Interviewer: The target is a Mesorhizobium head decoration protein: MTDFVRTFRPNGDDGERVPLDQVGLLATPQIEVVSATAYALTKDHHGKILDFTAASAVTLTVPAGLPSDFICGISQGGAGQVTLTASGVTIGEPDDQLSTAAQFVLLTLMAFSADIFRLYGRTA

The starting binder is a nanobody, numbered sequentially: QVQLAESGGGLVQPGGSLRLSCSASGGISRFNFVGWYRQAPGKQRELVASIVSGGGTYTNYADSVKGRFTISRDNVEKRVYLEMNNLKPEDTAVYYCNAAKGRSSYWGQGTQVTVSS

Modelled complex:
Amino acid sequence: MTDFVRTFRPNGDDGERVPLDQVGLLATPQIEVVSATAYALTKDHHGKILDFTAASAVTLTVPAGLPSDFICGISQGGAGQVTLTASGVTIGEPDDQLSTAAQFVLLTLMAFSADIFRLYGRTA
Amino acid sequence: QVQLAESGGGLVQPGGSLRLSCSASGGISRFNFVGWYRQAPGKQRELVASIVSGGGTYTNYADSVKGRFTISRDNVEKRVYLEMNNLKPEDTAVYYCNAAKGRSSYWGQGTQVTVSS
Repeated sequence: MTDFVRTFRPNGDDGERVPLDQVGLLATPQIEVVSATAYALTKDHHGKILDFTAASAVTLTVPAGLPSDFICGISQGGAGQVTLTASGVTIGEPDDQLSTAAQFVLLTLMAFSADIFRLYGRTA
Repeated sequence: QVQLAESGGGLVQPGGSLRLSCSASGGISRFNFVGWYRQAPGKQRELVASIVSGGGTYTNYADSVKGRFTISRDNVEKRVYLEMNNLKPEDTAVYYCNAAKGRSSYWGQGTQVTVSS
């Protein structure tokens, strides 16, 4: 599940009118391409899809201190399996699996409270 | 059982420098992630700098310390360092080393850094 993004209100009125060009920008998925094989989440990844393109295995760290409403997508775009590492956080997954199951898998990492996450999607 | 040890904290004047060091029983290199968190009184613990290893090496810094702090790994001495330059009173906190792999992470006991005239 993805949080809804607040839209711009250029005229200062409460929330009902937004220029179409500003709505289009906010409604477009923000995809960040990552070619590195080692990476760490920051608060600025909130609401983004990270697309990992490396051919070799990827380590993605989930650190403590991310926003309590944090959400992001984790896409294995390349041949390299993406595996999460928990730094001071709890990541819940039904089978205790923290890796993408195959190329083109998209996982969702969602905070349910501070430093407590669940991982959804096809894991291995 | 993994034991982390931090060293290098202390009292320093504004504009000064300190170098923190982190080591682990059994070696720090077995972890994919090593990071420095800090916690000031009345504030939440925050990640300040991290180094992540996989097929390459990635470092990350909090905006408040970019350009002043440098994290590094010394594979010969098997330690992770945080070099802190141009220290400010706002950097005063207990600094903790965290080392992680998969679902497991370990914390040191913390080292106090105090930046004061």

Where does it sit?

Designer: Across target strands and loops around A38, T61 and S87, with CDR3 reaching the target's D96. All structures and binding effects here come from computer models, with nothing measured.

Interviewer: After S105->K, does the binder hold on more or less avidly?

Designer: Far less, the prediction says. This CDR3 serine packs against target S87 and hydrogen-bonds to target G88's backbone. Lysine leaves no reliable pose, so the cause is unclear.

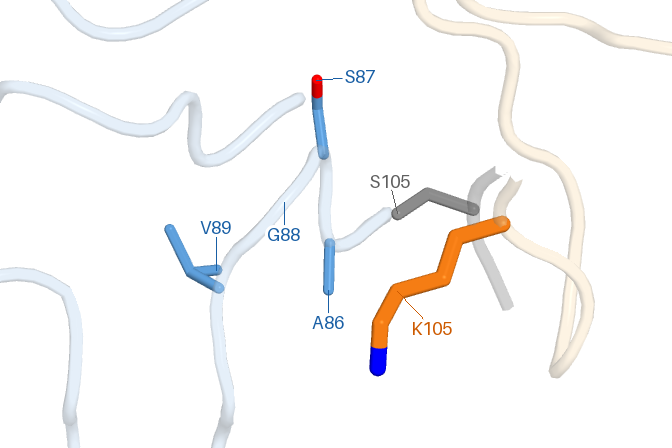
S105->K near target S87 and G88, with the old side chain gray, the new orange and the target blue. Dashes in these pictures mark polar contacts in a single prediction; some don't hold up in repeat predictions, and the text doesn't count them.

Interviewer: True or false: G56->F + N98->G + S105->D favors binding.

Designer: False; predicted binding falls sharply, with no convincing pose. Glycine removes the CDR3 side chain that hydrogen-bonds to target S87, but the other swaps also alter contact positions, so none can be singled out.

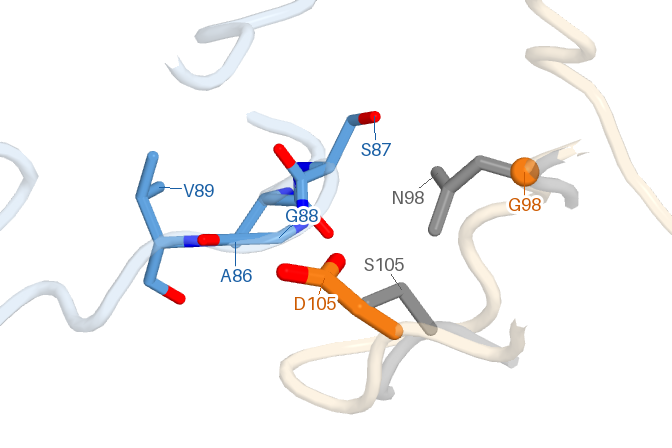
S105->D and N98->G beside target S87 and G88.

Interviewer: Rate G56->E: helps, hurts or neutral?

Designer: It helps in the model, making this the best design so far. Both residues at this CDR2 position form the same backbone hydrogen bond to target T37, so contacts don't explain the gain. Replacing glycine may steady the loop.

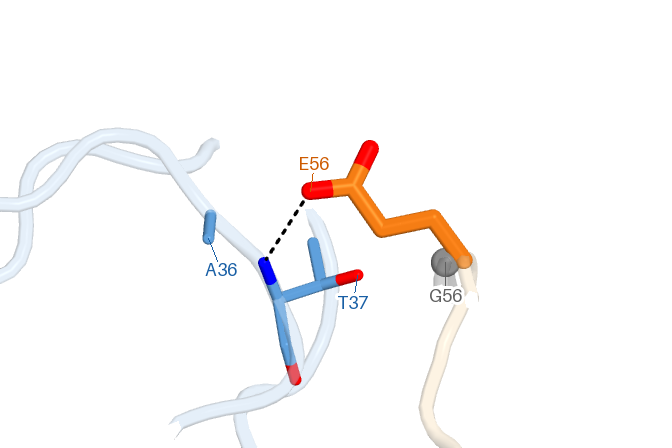
G56->E beside target A36 and T37.

Interviewer: Would you expect F33->R + A100->S + S105->Y to help engagement?

Designer: No, it should hinder it greatly. All three original residues rest on target S87, and F33, in CDR1, also covers target T61. No dependable pose emerges; added charge and bulk may disrupt that patch.

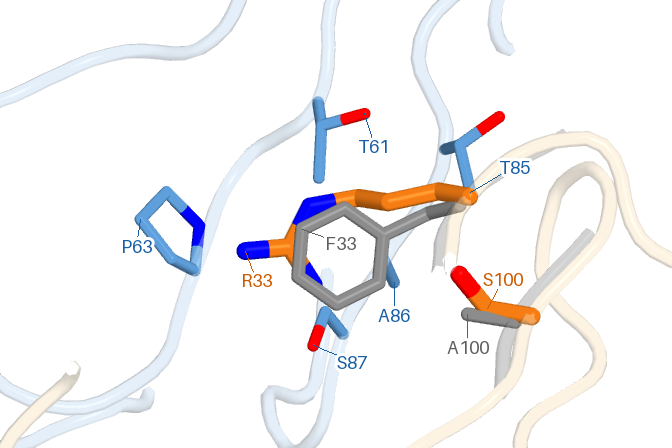
F33->R and A100->S near target T61 and S87.

Interviewer: Does S53->T make binding more or less avid?

Designer: Less, by prediction. The CDR2 serine grazes target A38 and T59, while threonine makes no lasting contact, and binder N32 loses its packing on target T59. The extra methyl may shift neighboring residues in this setting.

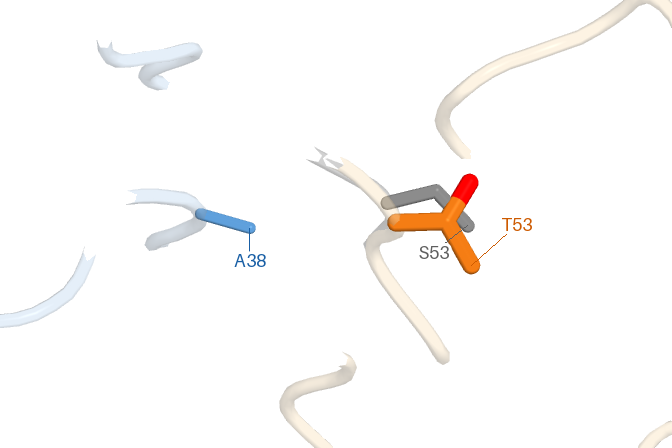
S53->T near target A38.

Interviewer: True or false: F33->I + R103->N + S104->N favors binding.

Designer: False; the model strongly disfavors it. In CDR3, N103 still hydrogen-bonds to target D96 but lacks arginine's salt bridge. I33 packs on target T85 instead of S87, and position 104 remains peripheral. CDR2's backbone bonds to target T37 also vanish, so several losses could contribute.

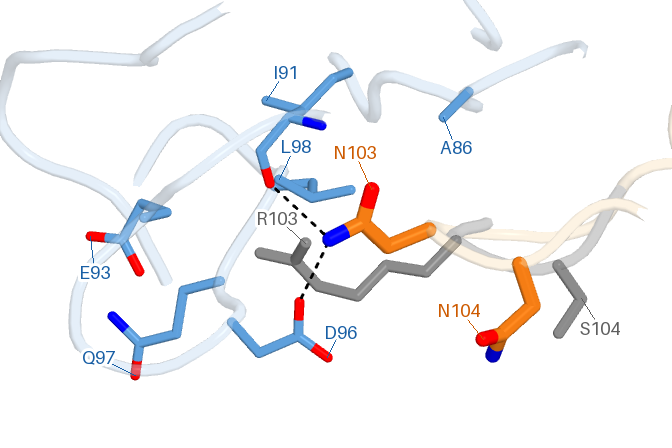
R103->N and S104->N near target A86, I91, D96 and L98.

Interviewer: How do you rate S105->E?

Designer: It hurts badly in this prediction. A longer, charged side chain replaces the serine against target S87 and G88, and there is no trustworthy pose to show why that matters.

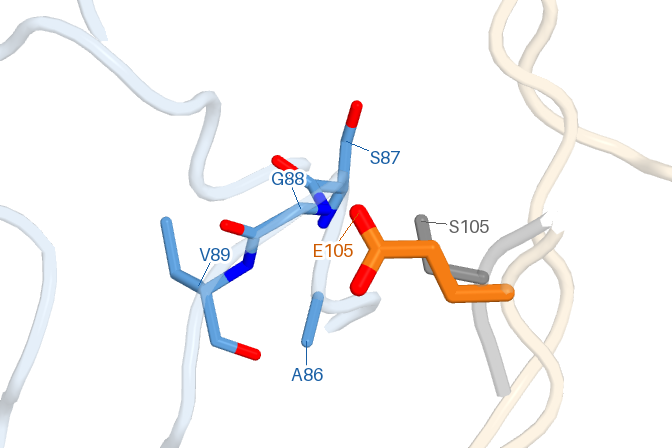
S105->E beside target S87 and G88.

Interviewer: Would you expect G55->D to help?

Designer: Yes, it should, and it joins E56 in the best design so far. This CDR2 position gives up a backbone bond and only brushes target T37. Elsewhere, binder F33 gains packing on target A40 and P63, and binder V52 on target Y39, while binder N32, Y37 and L47 lose contacts. The benefit may come from this resettling.

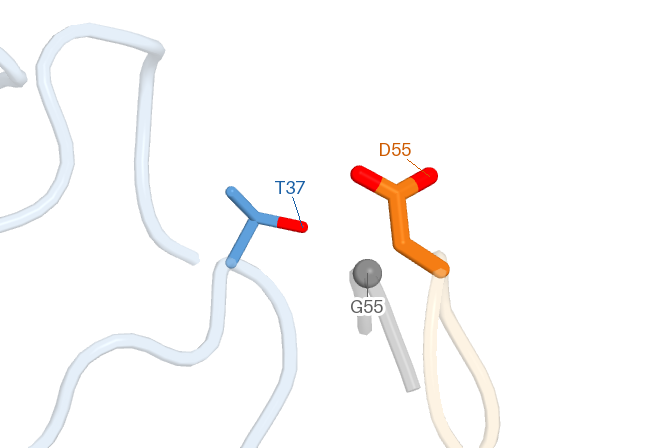
G55->D beside target T37.

Interviewer: With D55 in place, does S105->E bind more or less avidly?

Designer: Much less, the model suggests. Again no credible pose replaces serine's contacts with target S87 and G88, so D55 alone doesn't accommodate glutamate.

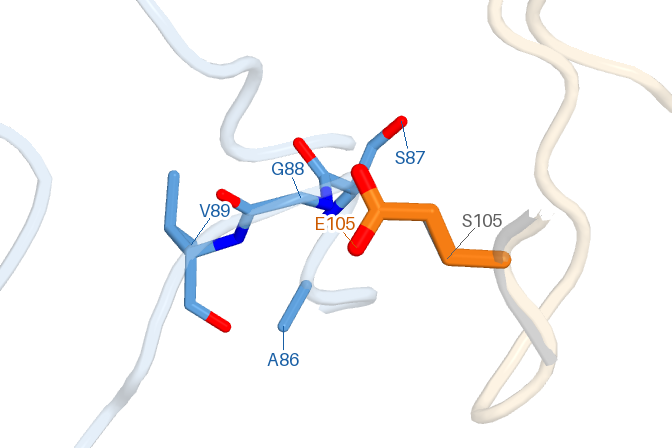
S105->E near target A86 through V89.

Interviewer: True or false: F33->M + A100->L + K101->H favors binding.

Designer: False; computed binding drops steeply and the pose is uncertain. The binder loses a ring spanning target A40, T61, P63 and S87, and leucine may crowd that S87. Binder K101 only skims target T85. The effects can't be separated.

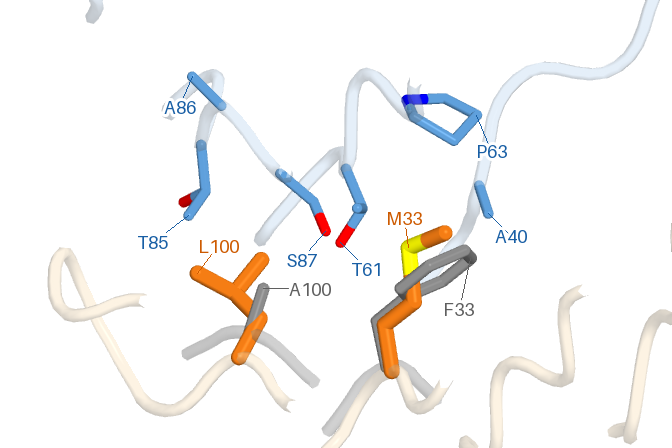
F33->M and A100->L near target A40, T61, P63 and S87.

Interviewer: Rate S50->I + S53->T + S105->E.

Designer: It helps, by prediction, and all three carry forward. I50, unlike serine, just reaches target A40, and T53 grazes target A38 and T59. E105 keeps serine's contacts with target S87 and G88. Binder N32 gains packing on target T59 and a hydrogen bond to target T85, and binder Y37 bonds to target S87's backbone, though binder F33 and V52 lose their added packing. T53 and E105 each scored poorly alone, so the gain seems to depend on context; I50 is never isolated.

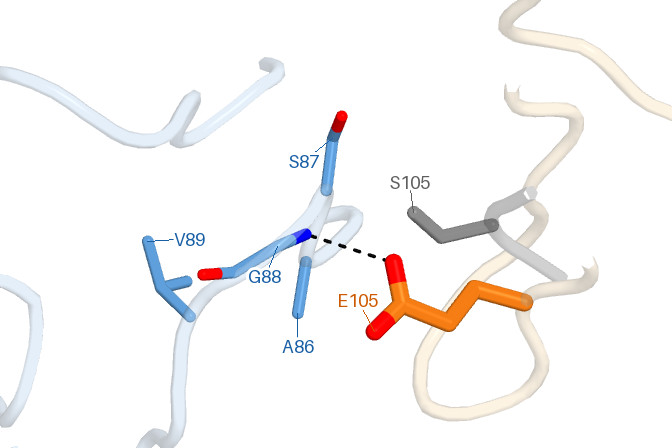
S105->E with target A86, S87, G88 and V89.

Interviewer: Would you expect K101->Y to help?

Designer: No, it should hinder engagement. Either side chain at this CDR3 position hardly meets target T85, so the contacts offer no explanation.

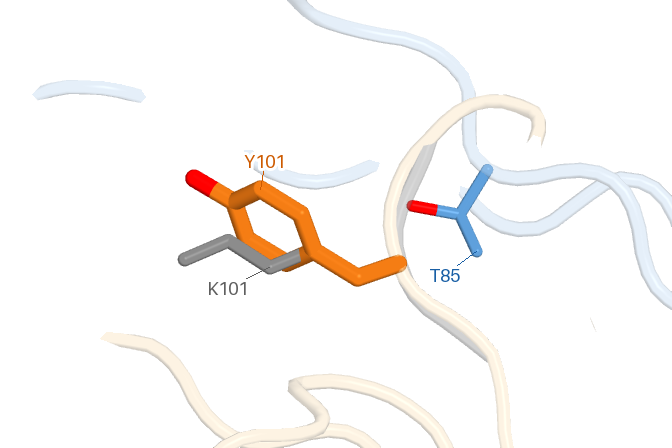
K101->Y near target T85.

Interviewer: More or less avid after N98->L?

Designer: Far less, as modelled, with no settled pose. Leucine is similar in size but cannot make asparagine's hydrogen bond to target S87. Together with the earlier glycine variant, that suggests a polar partner matters here.

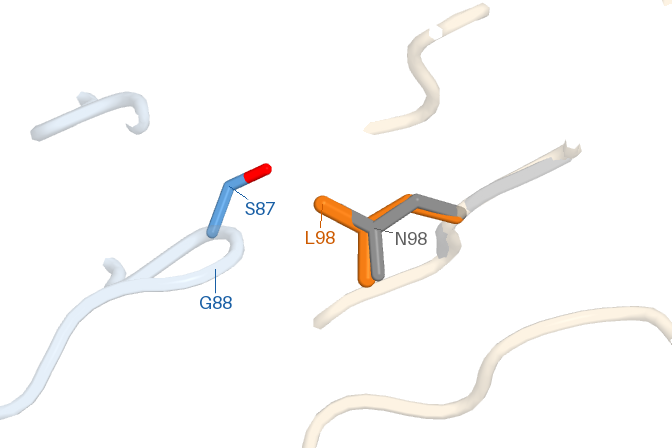
N98->L beside target S87 and G88.

Interviewer: True or false: G102->P favors binding.

Designer: False; a large loss is predicted, and no firm pose. This CDR3 glycine's backbone hydrogen-bonds to target T85 and A86. Proline lacks the amide hydrogen and restricts the backbone, probably breaking that pairing.

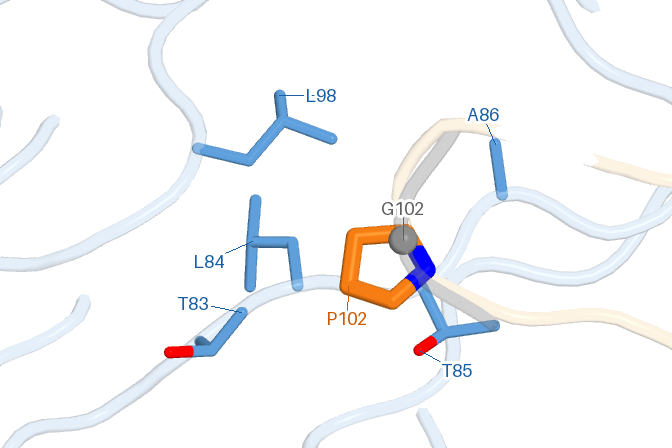
G102->P near target T85 and A86.

Interviewer: Rate E56->G + Y58->Q + K101->R.

Designer: It hurts greatly in the model. In the best design so far, E56 packs on target A36 and hydrogen-bonds to target T37; glycine keeps none of that. In CDR2, Y58 covers target A38, Y39 and A40, whereas glutamine packs only on Y39 and bonds to A40's backbone. R101 stays marginal.

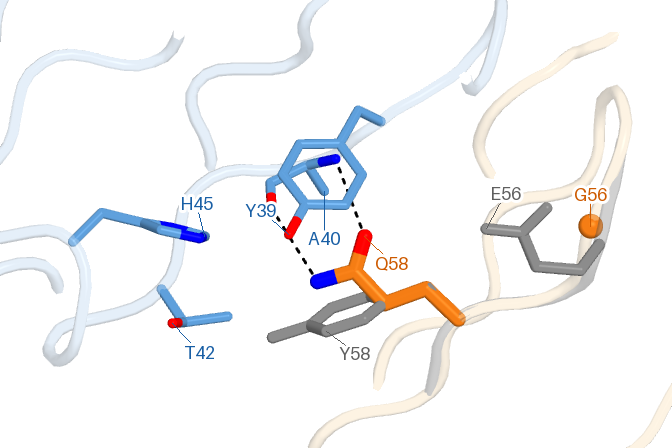
Y58->Q and E56->G, with target Y39, A40 and T42.

Interviewer: Would you expect Y58->Q alone to help?

Designer: No, it should hinder, though less than the triple swap. Glutamine packs on target Y39 and A40 and bonds to A40's backbone, but leaves A38. Binder N32 and F33 find new packing, yet N32 loses target T59 and T85, and binder D55 loses its bond to target T37. Tyrosine's broad ring probably seats the loop better.

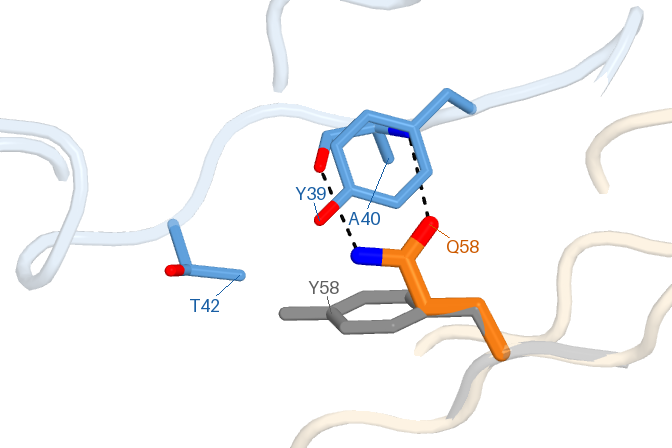
Y58->Q beside target Y39, A40 and T42.

Interviewer: After F33->K, is binding more or less avid?

Designer: Much less, the calculation says, with no reliable pose. A flexible, charged chain probably substitutes poorly for a ring lying on uncharged target T61 and S87.

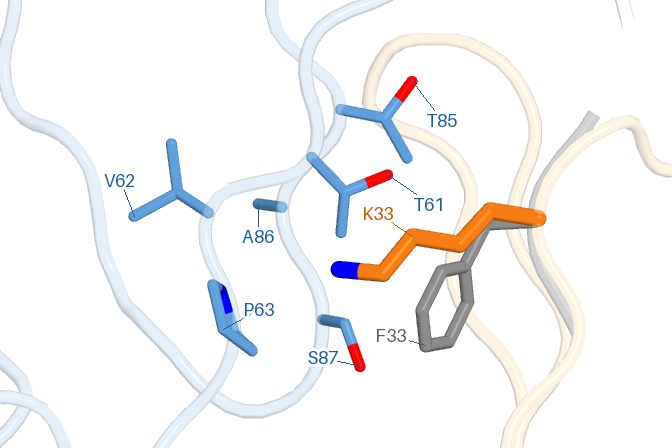
F33->K near target T61, P63 and S87.

Interviewer: Which design comes out best overall?

Designer: The one carrying S50->I + S53->T + G55->D + G56->E + S105->E: QVQLAESGGGLVQPGGSLRLSCSASGGISRFNFVGWYRQAPGKQRELVAIIVTGDETYTNYADSVKGRFTISRDNVEKRVYLEMNNLKPEDTAVYYCNAAKGRSEYWGQGTQVTVSS

Its modelled interface is confident, and its predicted binding is far better than the start's.

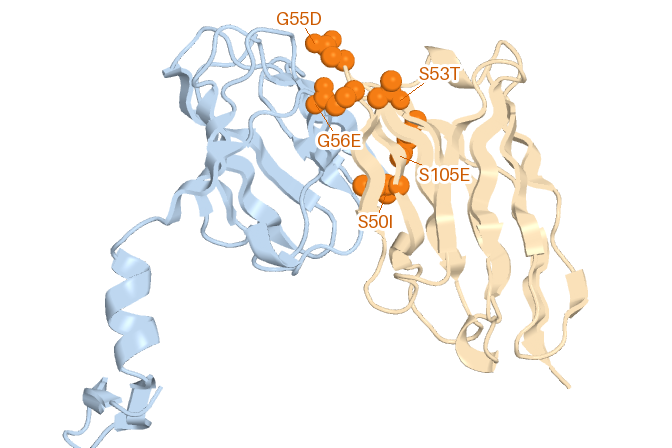
The final complex, target pale blue and binder pale orange, with changed side chains as orange spheres.

Interviewer: What does this target want from a binder?

Designer: The predictions favor aromatic rings at binder positions 33 and 58, covering target T61 and S87, and target A38 through A40. They favor polar N98 against target S87 and G102's unhindered backbone along target T85 and A86. Binder R103 supplies a salt bridge to target D96, though it is never swapped alone. Binder framework residues Y37, L47 and W107 add contacts but go untested.

Near target T37, the models prefer D55 and E56 to glycines. E105 is favored only alongside I50 and T53, so treat those as a set. Avoid lysine at binder positions 33 and 105, leucine at 98, proline at 102, glutamine at 58 and tyrosine at 101, and judge each swap in the design that will carry it.